Interviewer: The target is a bacterial DUF4240 domain-containing protein: MDEATFWYLLAQAIELTEEKLEQKQVAEFQDLELANLKKLLSKLGEDELVGFQEIVDYLMDQAYTWPLWGAGYLIRGGLSDDEFTYFRAGLIMRGKEVYEGALSEPDSLADVPEILPCEDFLYLACETYEERSGDGAIYERYRETINLEPAGEPFDEDDETHLRETYPRLWDLYSQE

The starting design is an antibody Fv: VH: EVQLVESGGGLVQPGGSLRLSCAASGFKLKRYDIHWVRQAPGKGLEWVASIDSANKRTSYADSVKGRFTISADTSKNTAYLQMNSLRAEDTAVYYCARRYDKIFLYWGQGTLVTVSS VL: DIQMTQSPSSLSASVGDRVTITCRASQSISIFLAWYQQKPGKAPKLLIYSASRLLSGVPSRFSGSRSGTDFTLTISSLQPEDFATYYCQQNVGGPFTFGQGTKVEIK

Here is the predicted structure of the unmutated complex.
């Protein structure tokens, strides 16, 4: 599976969800989007599910950056490393434009409804594979790496001047001093 | 270099209290979950408590709920375990650990707590 | 709570032996199981995460596998530094329960 096909499947899940819900209904939208995406994945073969999971892992690694963590910190009112993992999963579910915009300009997340954590997305292809094949072989067919350090320049939670200057729109929207 | 150093262990009478410290270095405590895991002499590992300082969330094992309180002082980069109403079965080496992606990758050396009359 | 039943509680083996340790979860935990090694007086050390993934720097003689709720740690050819106690741990969610441990002793 190539990345273009991956994003197409995400866009289809979003479009199906938009038939019933608005994106500002963030929790309900995400739940239904996840269900719609699972239905789309259920139609894929084993090699395609492995390819989907490989792209998920790649996008998660690309999003492991200090600038994005700082934005997520402001949006969520605090964000540990474990919760940043689930935040990045929720970000991917918002589609290609939101994802790429956030990586290049994290303050652009001020333009979309709050990003919510979505741990279940990380396991969706593997669970779909296991339900269909009756085994867990997919976990052996793709590579997974542990990244110990985010890319880019660290943010400082205690430096409010830096946070306000780096994320002016997110600061105005989410900061409650 | 990530390091965790526990302190505050010792001998205490049943019903007594003790406070353990976990001093963190090489990372900001407010960015990572800190866990306490204990091991009774000659026994296995038991998860005790966790704190997510970023979101001000705590969690406890049933065996210690209502008696133990986990906390953190992010200005000192230190987590604490306040242990009250101590019992003989609380006798253990207490480790603090930093969790990463559902695994306990970094551990301290442990501090021994002995509850005995 | 998810209970982890580990077996055997101890075993004696010689250098070069193949060693197998099993762990059973009381309910589905998918792949969310870790294996730790602990030597006397030391903190546990992570070996395997996600049931079968070796942590970087862990020797390839260690392997993990899963069949449903049954998990296995295998040491293909036991070395002198492998004499230790081994623990499984489910990491689906808190409380993060451990198996009771398996002590591997030199024969």
């Amino acid at each position: 599976m190539d990345e273009a096909t991956f994003w197409y499947l995400l866009a289809q899940a979003i479009e199906l969800t938009e038939e019933k819900l608005e994106q500002k209904q963030v929790a309900e939208f995400q739940d239904l989007e996840l269900a719609n995406l699972k239905k789309l994945l259920s139609k894929l073969g084993e090699d395609e599910l492995v390819g989907f999971q490989e792209i998920v892992d790649y996008l998660m690694d690309q999003a492991y950056t200090w600038p994005l963590w700082g934005a997520g910190y402001l949006i969520r009112g605090g964000l540990s490393d474990d919760e940043f993992t689930y935040f990045r999963a929720g970000l991917i579910m918002r589609g290609k434009e939101v994802y790429e915009g956030a990586l290049s300009e994290p303050d652009s997340l001020a333009d979309v409804p709050e990003i919510l954590p979505c741990e279940d997305f990380l396991y969706l292809a593997c669970e779909t594979y296991e339900e269909r094949s009756g085994d867990g072989a997919i976990y052996e067919r793709y590579r997974e790496t542990i990244n110990l350090e985010p890319a880019g320049e660290p943010f400082d939670e205690d430096d409010e001047t830096h946070l306000r200057e780096t994320y002016p729109r997110l600061w105005d929207l989410y900061s409650q001093e | 270099e990530v390091q965790l150093v526990e302190s505050g262990g010792g001998l205490v009478q049943p019903g007594g209290s003790l406070r353990l410290s976990c001093a963190a270095s090489g990372f900001k405590l407010k960015r990572y979950d800190i866990h306490w895991v204990r091991q009774a002499p000659g026994k296995g590992l038991e998860w005790v408590a966790s704190i997510d300082s970023a979101n001000k969330r705590t969690s406890y094992a049933d065996s210690v709920k209502g008696r133990f309180t986990i906390s953190a002082d992010t200005s000192k980069n230190t987590a604490y375990l306040q242990m009250n109403s101590l019992r003989a079965e609380d006798t253990a080496v207490y480790y603090c650990a930093r969790r990463y992606d559902k695994i306990f990758l970094y551990w301290g050396q442990g501090t021994l707590v002995t509850v005995s009359s | 709570d998810i209970q982890m039943t580990q077996s055997p509680s101890s075993l004696s083996a010689s250098v070069g032996d193949r060693v197998t340790i099993t762990c059973r979860a009381s309910q589905s935990i998918s792949i969310f199981l870790a294996w730790y090694q602990q030597k006397p007086g030391k903190a546990p050390k992570l070996l395997i995460y996600s049931a079968s993934r070796l942590l970087s720097g862990v020797p390839s003689r260690f392997s993990g596998s899963r069949s449903g709720t049954d998990f296995t740690l295998t040491i293909s050819s036991l070395q002198p530094e492998d004499f230790a106690t081994y623990y499984c741990q489910q990491n689906v969610g808190g409380p993060f329960t451990f198996g009771q441990g398996t002590k591997v002793e030199i024969k």

How does it sit?

Designer: Every structure and binding effect here is computed, not measured. HC and LC mark the binder's heavy and light chains, each numbered sequentially; unmarked residues are the target's. Binder lysines and arginines pair with a very acidic surface. The HC loops cover Trp66, Trp69 and the stretch around Asp81, while the LC rests against Tyr123, Tyr139 and Ile146. Each trial is compared with the best design so far, the parent sequence.

Interviewer: HC Lys28Ile replaces a lysine salt-bridged to Asp156 and Glu157. How would you classify it?

Designer: As strongly affinity-reducing in the prediction, with no reliable binding pose. Isoleucine cannot pair with those acids, which suggests the charge matters.

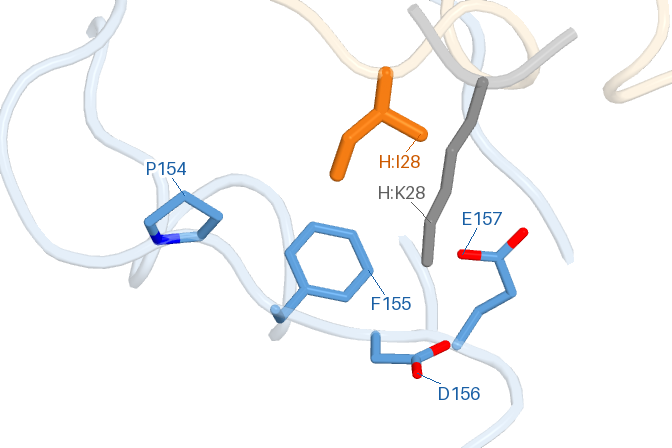
HC Lys28Ile near Asp156 and Glu157, with the old side chain gray, the new one orange and target residues blue. Throughout, dashed lines are the polar contacts of just the one model drawn; a bond that most other predictions lack is treated as absent in the text.

Interviewer: HC Arg31 lies against Trp66 and Trp69, salt-bridges Glu157 and hydrogen-bonds to the Phe155 backbone. Does HC Arg31Leu favour binding?

Designer: It is predicted to, and it joins the parent sequence. Leucine nestles among Trp66, Trp69, Tyr73 and Phe155, keeping a backbone hydrogen bond to Asp81. This aromatic pocket apparently prefers hydrophobic packing to a charge.

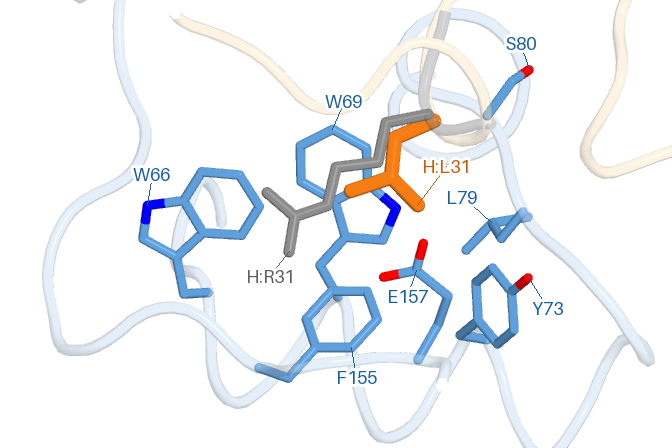
HC Arg31Leu with Trp66, Trp69, Tyr73 and Phe155.

Interviewer: What is the net effect of HC Lys30Met + HC Ala54Ser + HC Lys102His + LC Ile31Tyr? The lysines pair with Asp158 and Glu119, the alanine touches Leu79 and Ser80, and the isoleucine meets Tyr139.

Designer: A large predicted loss, without a trustworthy pose. Giving up salt bridges may be responsible, but no change is isolated.

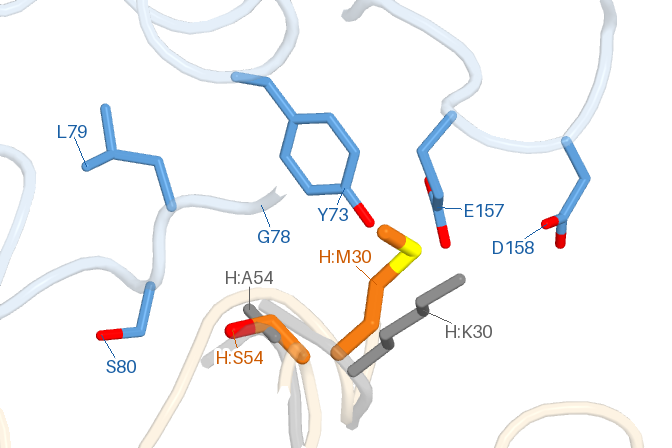
HC Ala54Ser + HC Lys30Met, laid onto the parent's pose, near Leu79, Ser80 and Asp158.

Interviewer: How does HC Leu31Ser + HC Asp52Glu + HC Asp101Phe + LC Ser30Thr classify? In order, the old residues fill the aromatic pocket, hydrogen-bond to Ser80, sit near Glu144 and graze Tyr139.

Designer: Predicted affinity falls sharply, and the binder's placement is uncertain. Serine is probably too small and polar for the pocket, though the other changes may contribute.

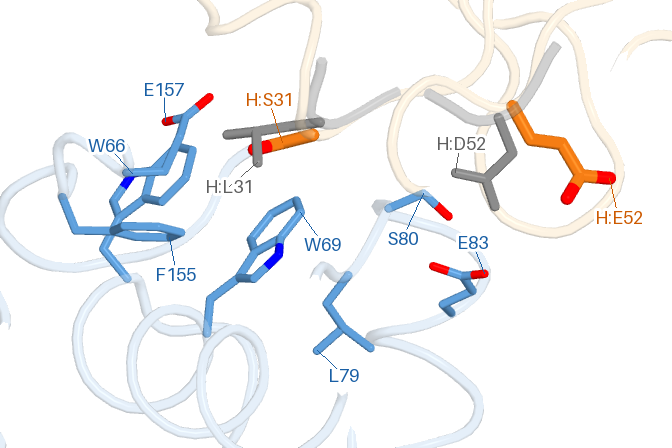
HC Leu31Ser + HC Asp52Glu with Trp66, Trp69, Ser80 and Glu83.

Interviewer: HC Asn55 hydrogen-bonds to the Gly78 backbone. Does HC Asn55His help or hinder?

Designer: It disfavours modelled binding. Histidine keeps that bond, rests against Gly78 and adds a hydrogen bond to Glu83, so the contacts don't explain the loss.

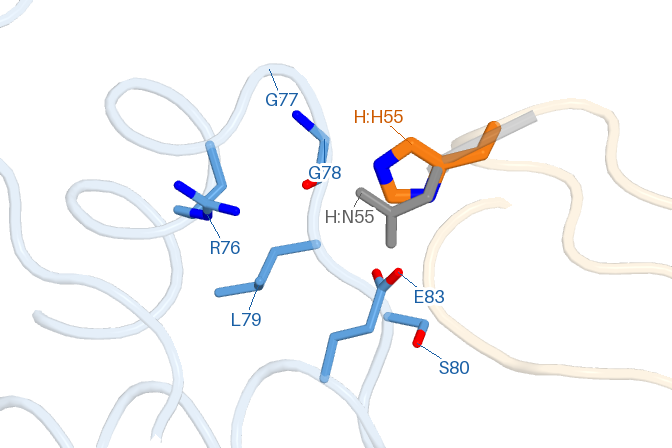
HC Asn55His beside Gly78 and Glu83.

Interviewer: HC Leu31Asn + HC Asn55Trp + HC Tyr100Val alters the pocket residue, the Gly78 contact, and a tyrosine touching Tyr64, Ile146 and the Asn147 backbone. The net result?

Designer: A large loss in computed binding, with no dependable pose. A polar amide among aromatics, extra bulk near Gly78 or valine's shorter reach could each hurt.

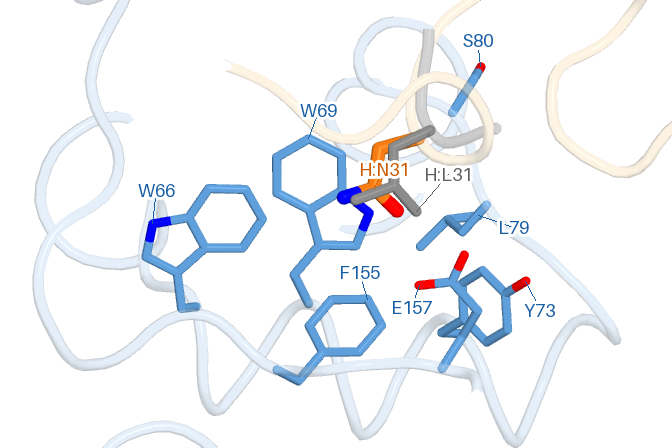
HC Leu31Asn with Trp66, Trp69, Tyr73 and Phe155.

Interviewer: How would you class HC Lys28Glu + HC Asn55Tyr + LC Tyr49Phe? The lysine pairs with Asp156 and Glu157, the asparagine bonds to Gly78, and the tyrosine leans on Ile146.

Designer: As strongly reducing expected affinity; no convincing pose emerges. Glutamate would face acids, and since replacing HC Lys28 alone is already costly, that change is the likeliest cause.

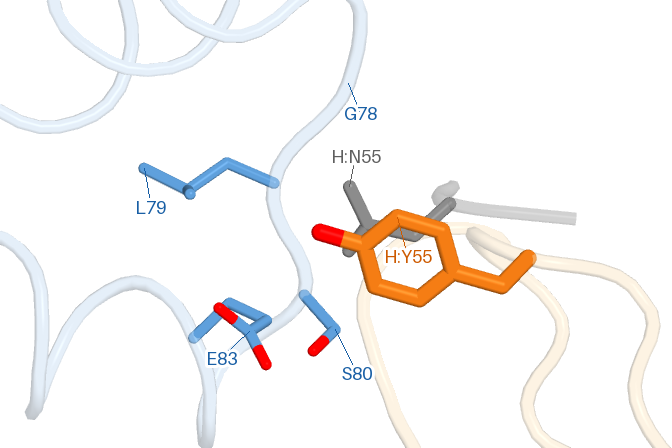
HC Asn55Tyr near Gly78 and Glu83.

Interviewer: HC Leu31Trp replaces the leucine among the target's aromatics. Is that favourable?

Designer: It heavily disfavours predicted binding. Tryptophan retains Trp66, Trp69 and Phe155 but trades Tyr73 for Glu157, and LC Arg53 loses its hydrogen bonds to the Tyr139 and Tyr142 backbones. The ring may be too bulky to seat as leucine does.

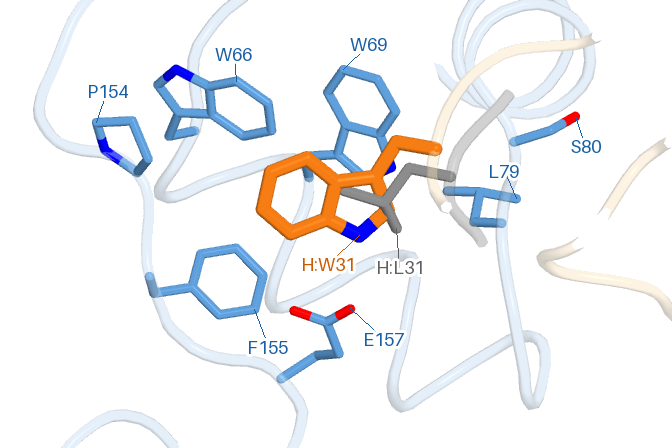
HC Leu31Trp with Trp66, Trp69, Phe155 and Glu157.

Interviewer: HC Arg99 forms a salt bridge with Asp82. What does HC Arg99Glu do overall?

Designer: Essentially no net effect is predicted, so the parent sequence stays. Glutamate finds no lasting contact and the binder sits differently, which makes the salt bridge's worth hard to judge.

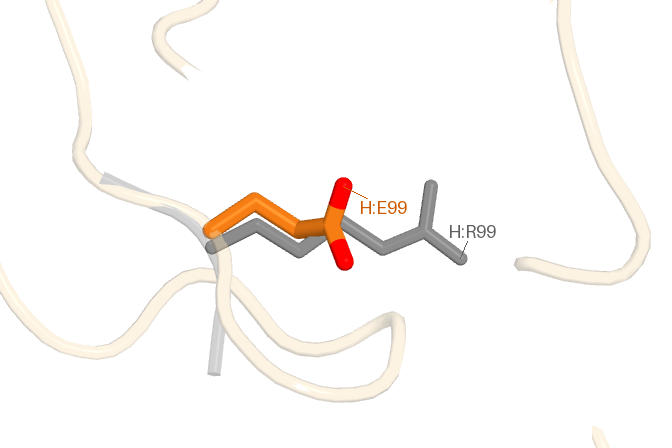
HC Arg99Glu, with the old binder laid onto the new pose and no target residue close enough to draw.

Interviewer: Classify HC Lys30Asp + HC Arg99His + LC Tyr49Ala + LC Arg53Tyr. The HC residues pair with Asp158 and Asp82; the LC tyrosine touches Ile146, and the LC arginine Tyr139 and Tyr142.

Designer: Strongly affinity-reducing, as modelled. HC Asp30 faces Glu157 and Asp158, HC His99 hydrogen-bonds to Asp82, LC Ala49 hardly reaches Ile146, and LC Tyr53 turns to Glu144. Repulsion and lost packing plausibly combine.

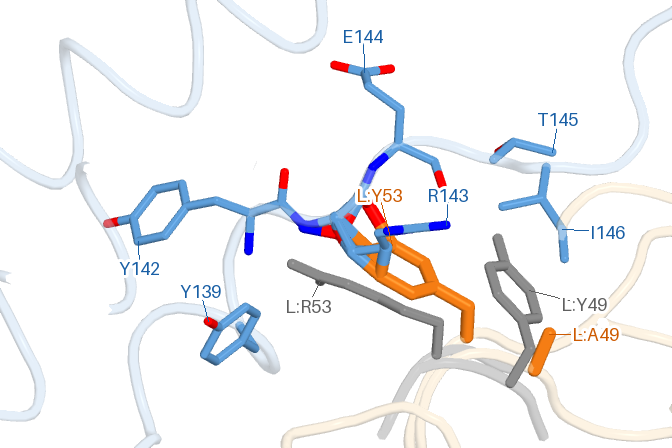
LC Arg53Tyr + LC Tyr49Ala with Tyr139, Tyr142, Glu144 and Ile146.

Interviewer: Does HC Tyr100Phe + HC Asp101Arg + HC Tyr106His + LC Ser52Arg favour binding? HC Tyr100 contacts Tyr64, Ile146 and Asn147, and the aspartate neighbours Glu144. HC Tyr106 brushes Leu148 and Glu149, and the serine brushes Tyr139.

Designer: The prediction is that it disfavours binding. HC Phe100 meets Asp81, Ile146 and Leu148 without the Asn147 hydrogen bond. HC Arg101 bonds to Asp82 through its backbone but approaches Arg88, HC His106 loses contact, and LC Arg52 lies on Tyr139. Repulsion from Arg88 may contribute, even on this acidic target.

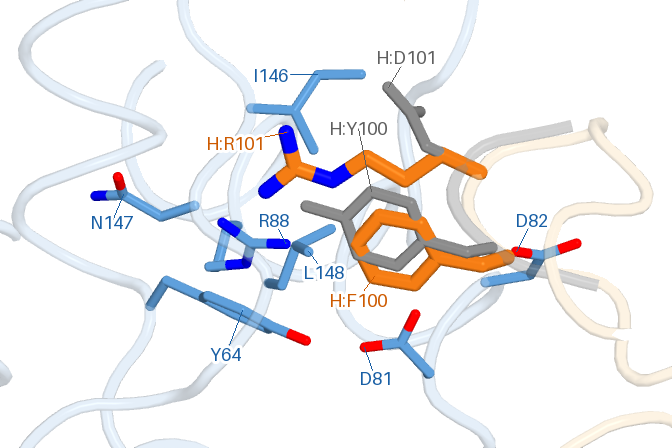
HC Tyr100Phe + HC Asp101Arg with Asp81, Asp82, Arg88 and Ile146.

Interviewer: HC Asn55Arg + HC Arg99Lys + LC Tyr49Phe changes residues contacting Gly78, Asp82 and Ile146, respectively. What is the balance?

Designer: About level in computed binding, so it isn't kept. Lysine and phenylalanine preserve the old contacts. HC Arg55 salt-bridges Glu83 and bonds to the Arg76 backbone, but nears that residue's positive charge, so the effects may cancel.

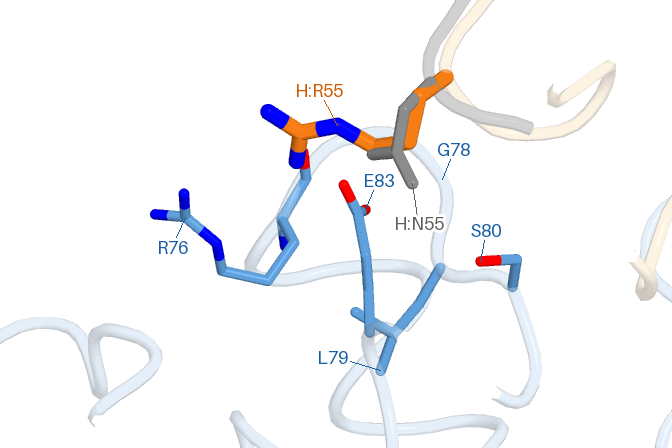
HC Asn55Arg with Arg76, Gly78 and Glu83.

Interviewer: Where does HC Lys56Gly + LC Ile31Phe + LC Ser52Ala + LC Pro95Arg fall? The isoleucine rests on Tyr139, the serine grazes it, and the others have no persistent contact.

Designer: It is predicted to enhance affinity and becomes the parent sequence. LC Phe31 spans Cys126 and Tyr139, and LC Ala52 and LC Ser50 settle against Tyr139. LC Arg53 swaps its backbone partners for a salt bridge to Asp57, while HC Gly56 and LC Arg95 stay unengaged. Closer packing around Tyr139 may explain the gain, though no single change can be credited.

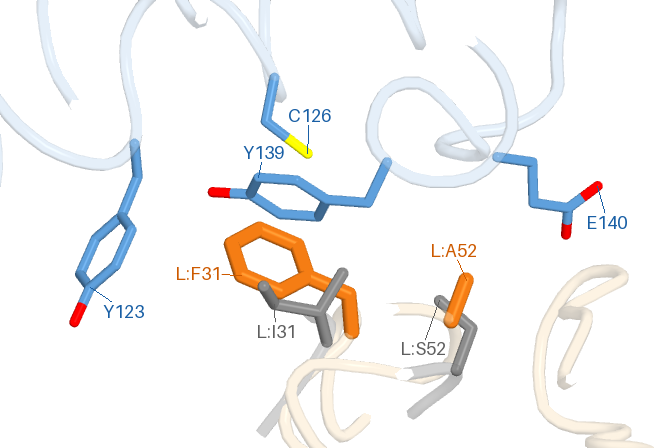
LC Ile31Phe + LC Ser52Ala with Tyr123, Cys126 and Tyr139.

Interviewer: Does HC Arg98Leu + HC Arg99Tyr + LC Ser50Pro help or hinder? The arginines pair with Glu149 and Asp82, and the serine touches Tyr139.

Designer: It greatly disfavours modelled binding, leaving the pose unresolved. Lost salt bridges could be the cause, as could proline distorting its loop.

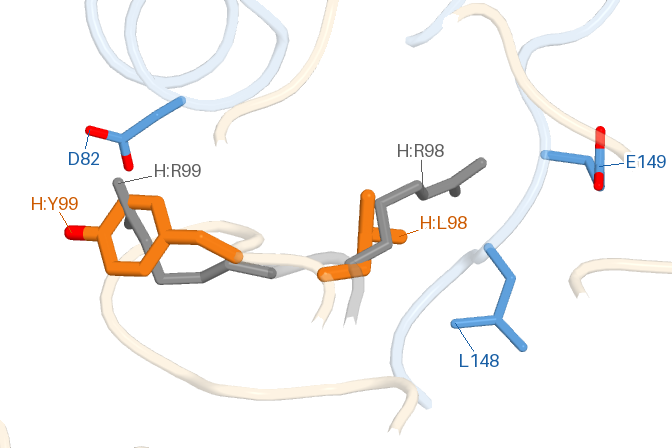
HC Arg99Tyr + HC Arg98Leu with Asp82, Leu148 and Glu149.

Interviewer: LC Leu55 only skims Leu148. What is the net effect of LC Leu55Asp?

Designer: A large predicted loss. Aspartate makes no stable contact. Losing so light a touch hardly explains it; perhaps a negative charge is costly beside a hydrophobic patch on an acidic target.

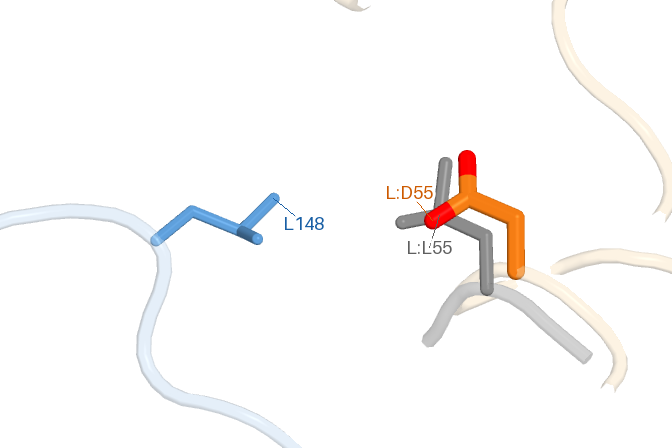
LC Leu55Asp beside Leu148.

Interviewer: HC Tyr100 now lies against Tyr64 and Leu148. How would you classify HC Tyr100His?

Designer: As affinity-enhancing in the prediction, so it is carried forward. Histidine keeps Tyr64 and hydrogen-bonds to Asp81. A smaller, polar ring seems to suit a spot between an aromatic and an acid.

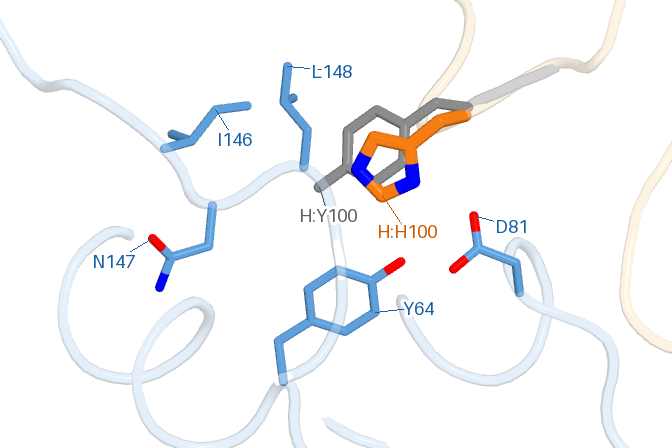
HC Tyr100His with Tyr64, Asp81 and Leu148.

Interviewer: Is HC Asp52Glu + HC Ala54Leu + HC Ile103Met favourable? The aspartate sits near Glu83, the alanine now just grazes Ser80, and the isoleucine has no regular contact.

Designer: It favours computed binding and is kept. HC Leu54 reaches Tyr73, Gly78, Leu79 and Ser80, while HC Glu52 still neighbours Glu83 and HC Met103 remains unengaged. The LC also gains contacts with Glu144 and Leu148. Leucine filling spare room is a plausible reason, but it isn't tested alone.

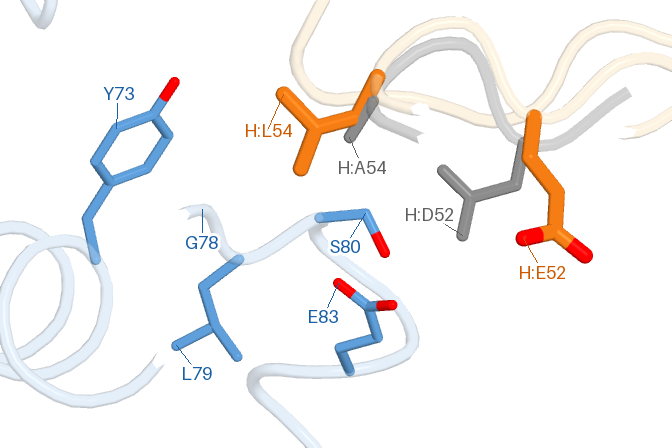
HC Ala54Leu + HC Asp52Glu with Tyr73, Gly78, Leu79, Ser80 and Glu83.

Interviewer: Which design is best overall?

Designer: The one carrying HC Arg31Leu + HC Asp52Glu + HC Ala54Leu + HC Lys56Gly + HC Tyr100His + HC Ile103Met + LC Ile31Phe + LC Ser52Ala + LC Pro95Arg. Its interface is confidently modelled, and it is predicted to bind far better than the start.

Its sequence is: VH: EVQLVESGGGLVQPGGSLRLSCAASGFKLKLYDIHWVRQAPGKGLEWVASIESLNGRTSYADSVKGRFTISADTSKNTAYLQMNSLRAEDTAVYYCARRHDKMFLYWGQGTLVTVSS VL: DIQMTQSPSSLSASVGDRVTITCRASQSISFFLAWYQQKPGKAPKLLIYSAARLLSGVPSRFSGSRSGTDFTLTISSLQPEDFATYYCQQNVGGRFTFGQGTKVEIK

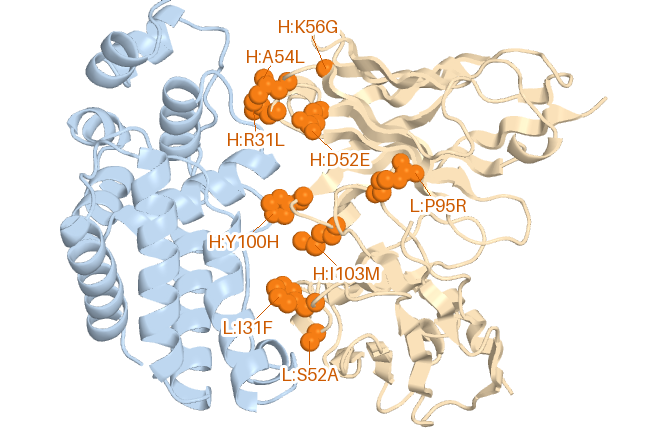
The whole final complex, with the target pale blue, the binder pale orange and side chains differing from the start as orange spheres.

Interviewer: What does this target want from a binder?

Designer: The predictions favour well-fitted hydrophobic contacts surrounded by positive charges. Single changes give the clearest evidence: lysine at HC 28 for Asp156 and Glu157, leucine at HC 31 for the aromatic pocket, and histidine at HC 100 for Tyr64 and Asp81. Combined changes suggest, less firmly, leucine at HC 54, phenylalanine at LC 31 and alanine at LC 52, with basic residues retained at HC 30, HC 98, HC 102 and LC 53.

They disfavour tryptophan and probably small polar residues at HC 31, aspartate at LC 55, and likely acids facing Asp156 through Asp158. Positive charge seems to need care near Arg76 and Arg88, and extra contacts, as at HC 55, don't by themselves mean better predicted binding.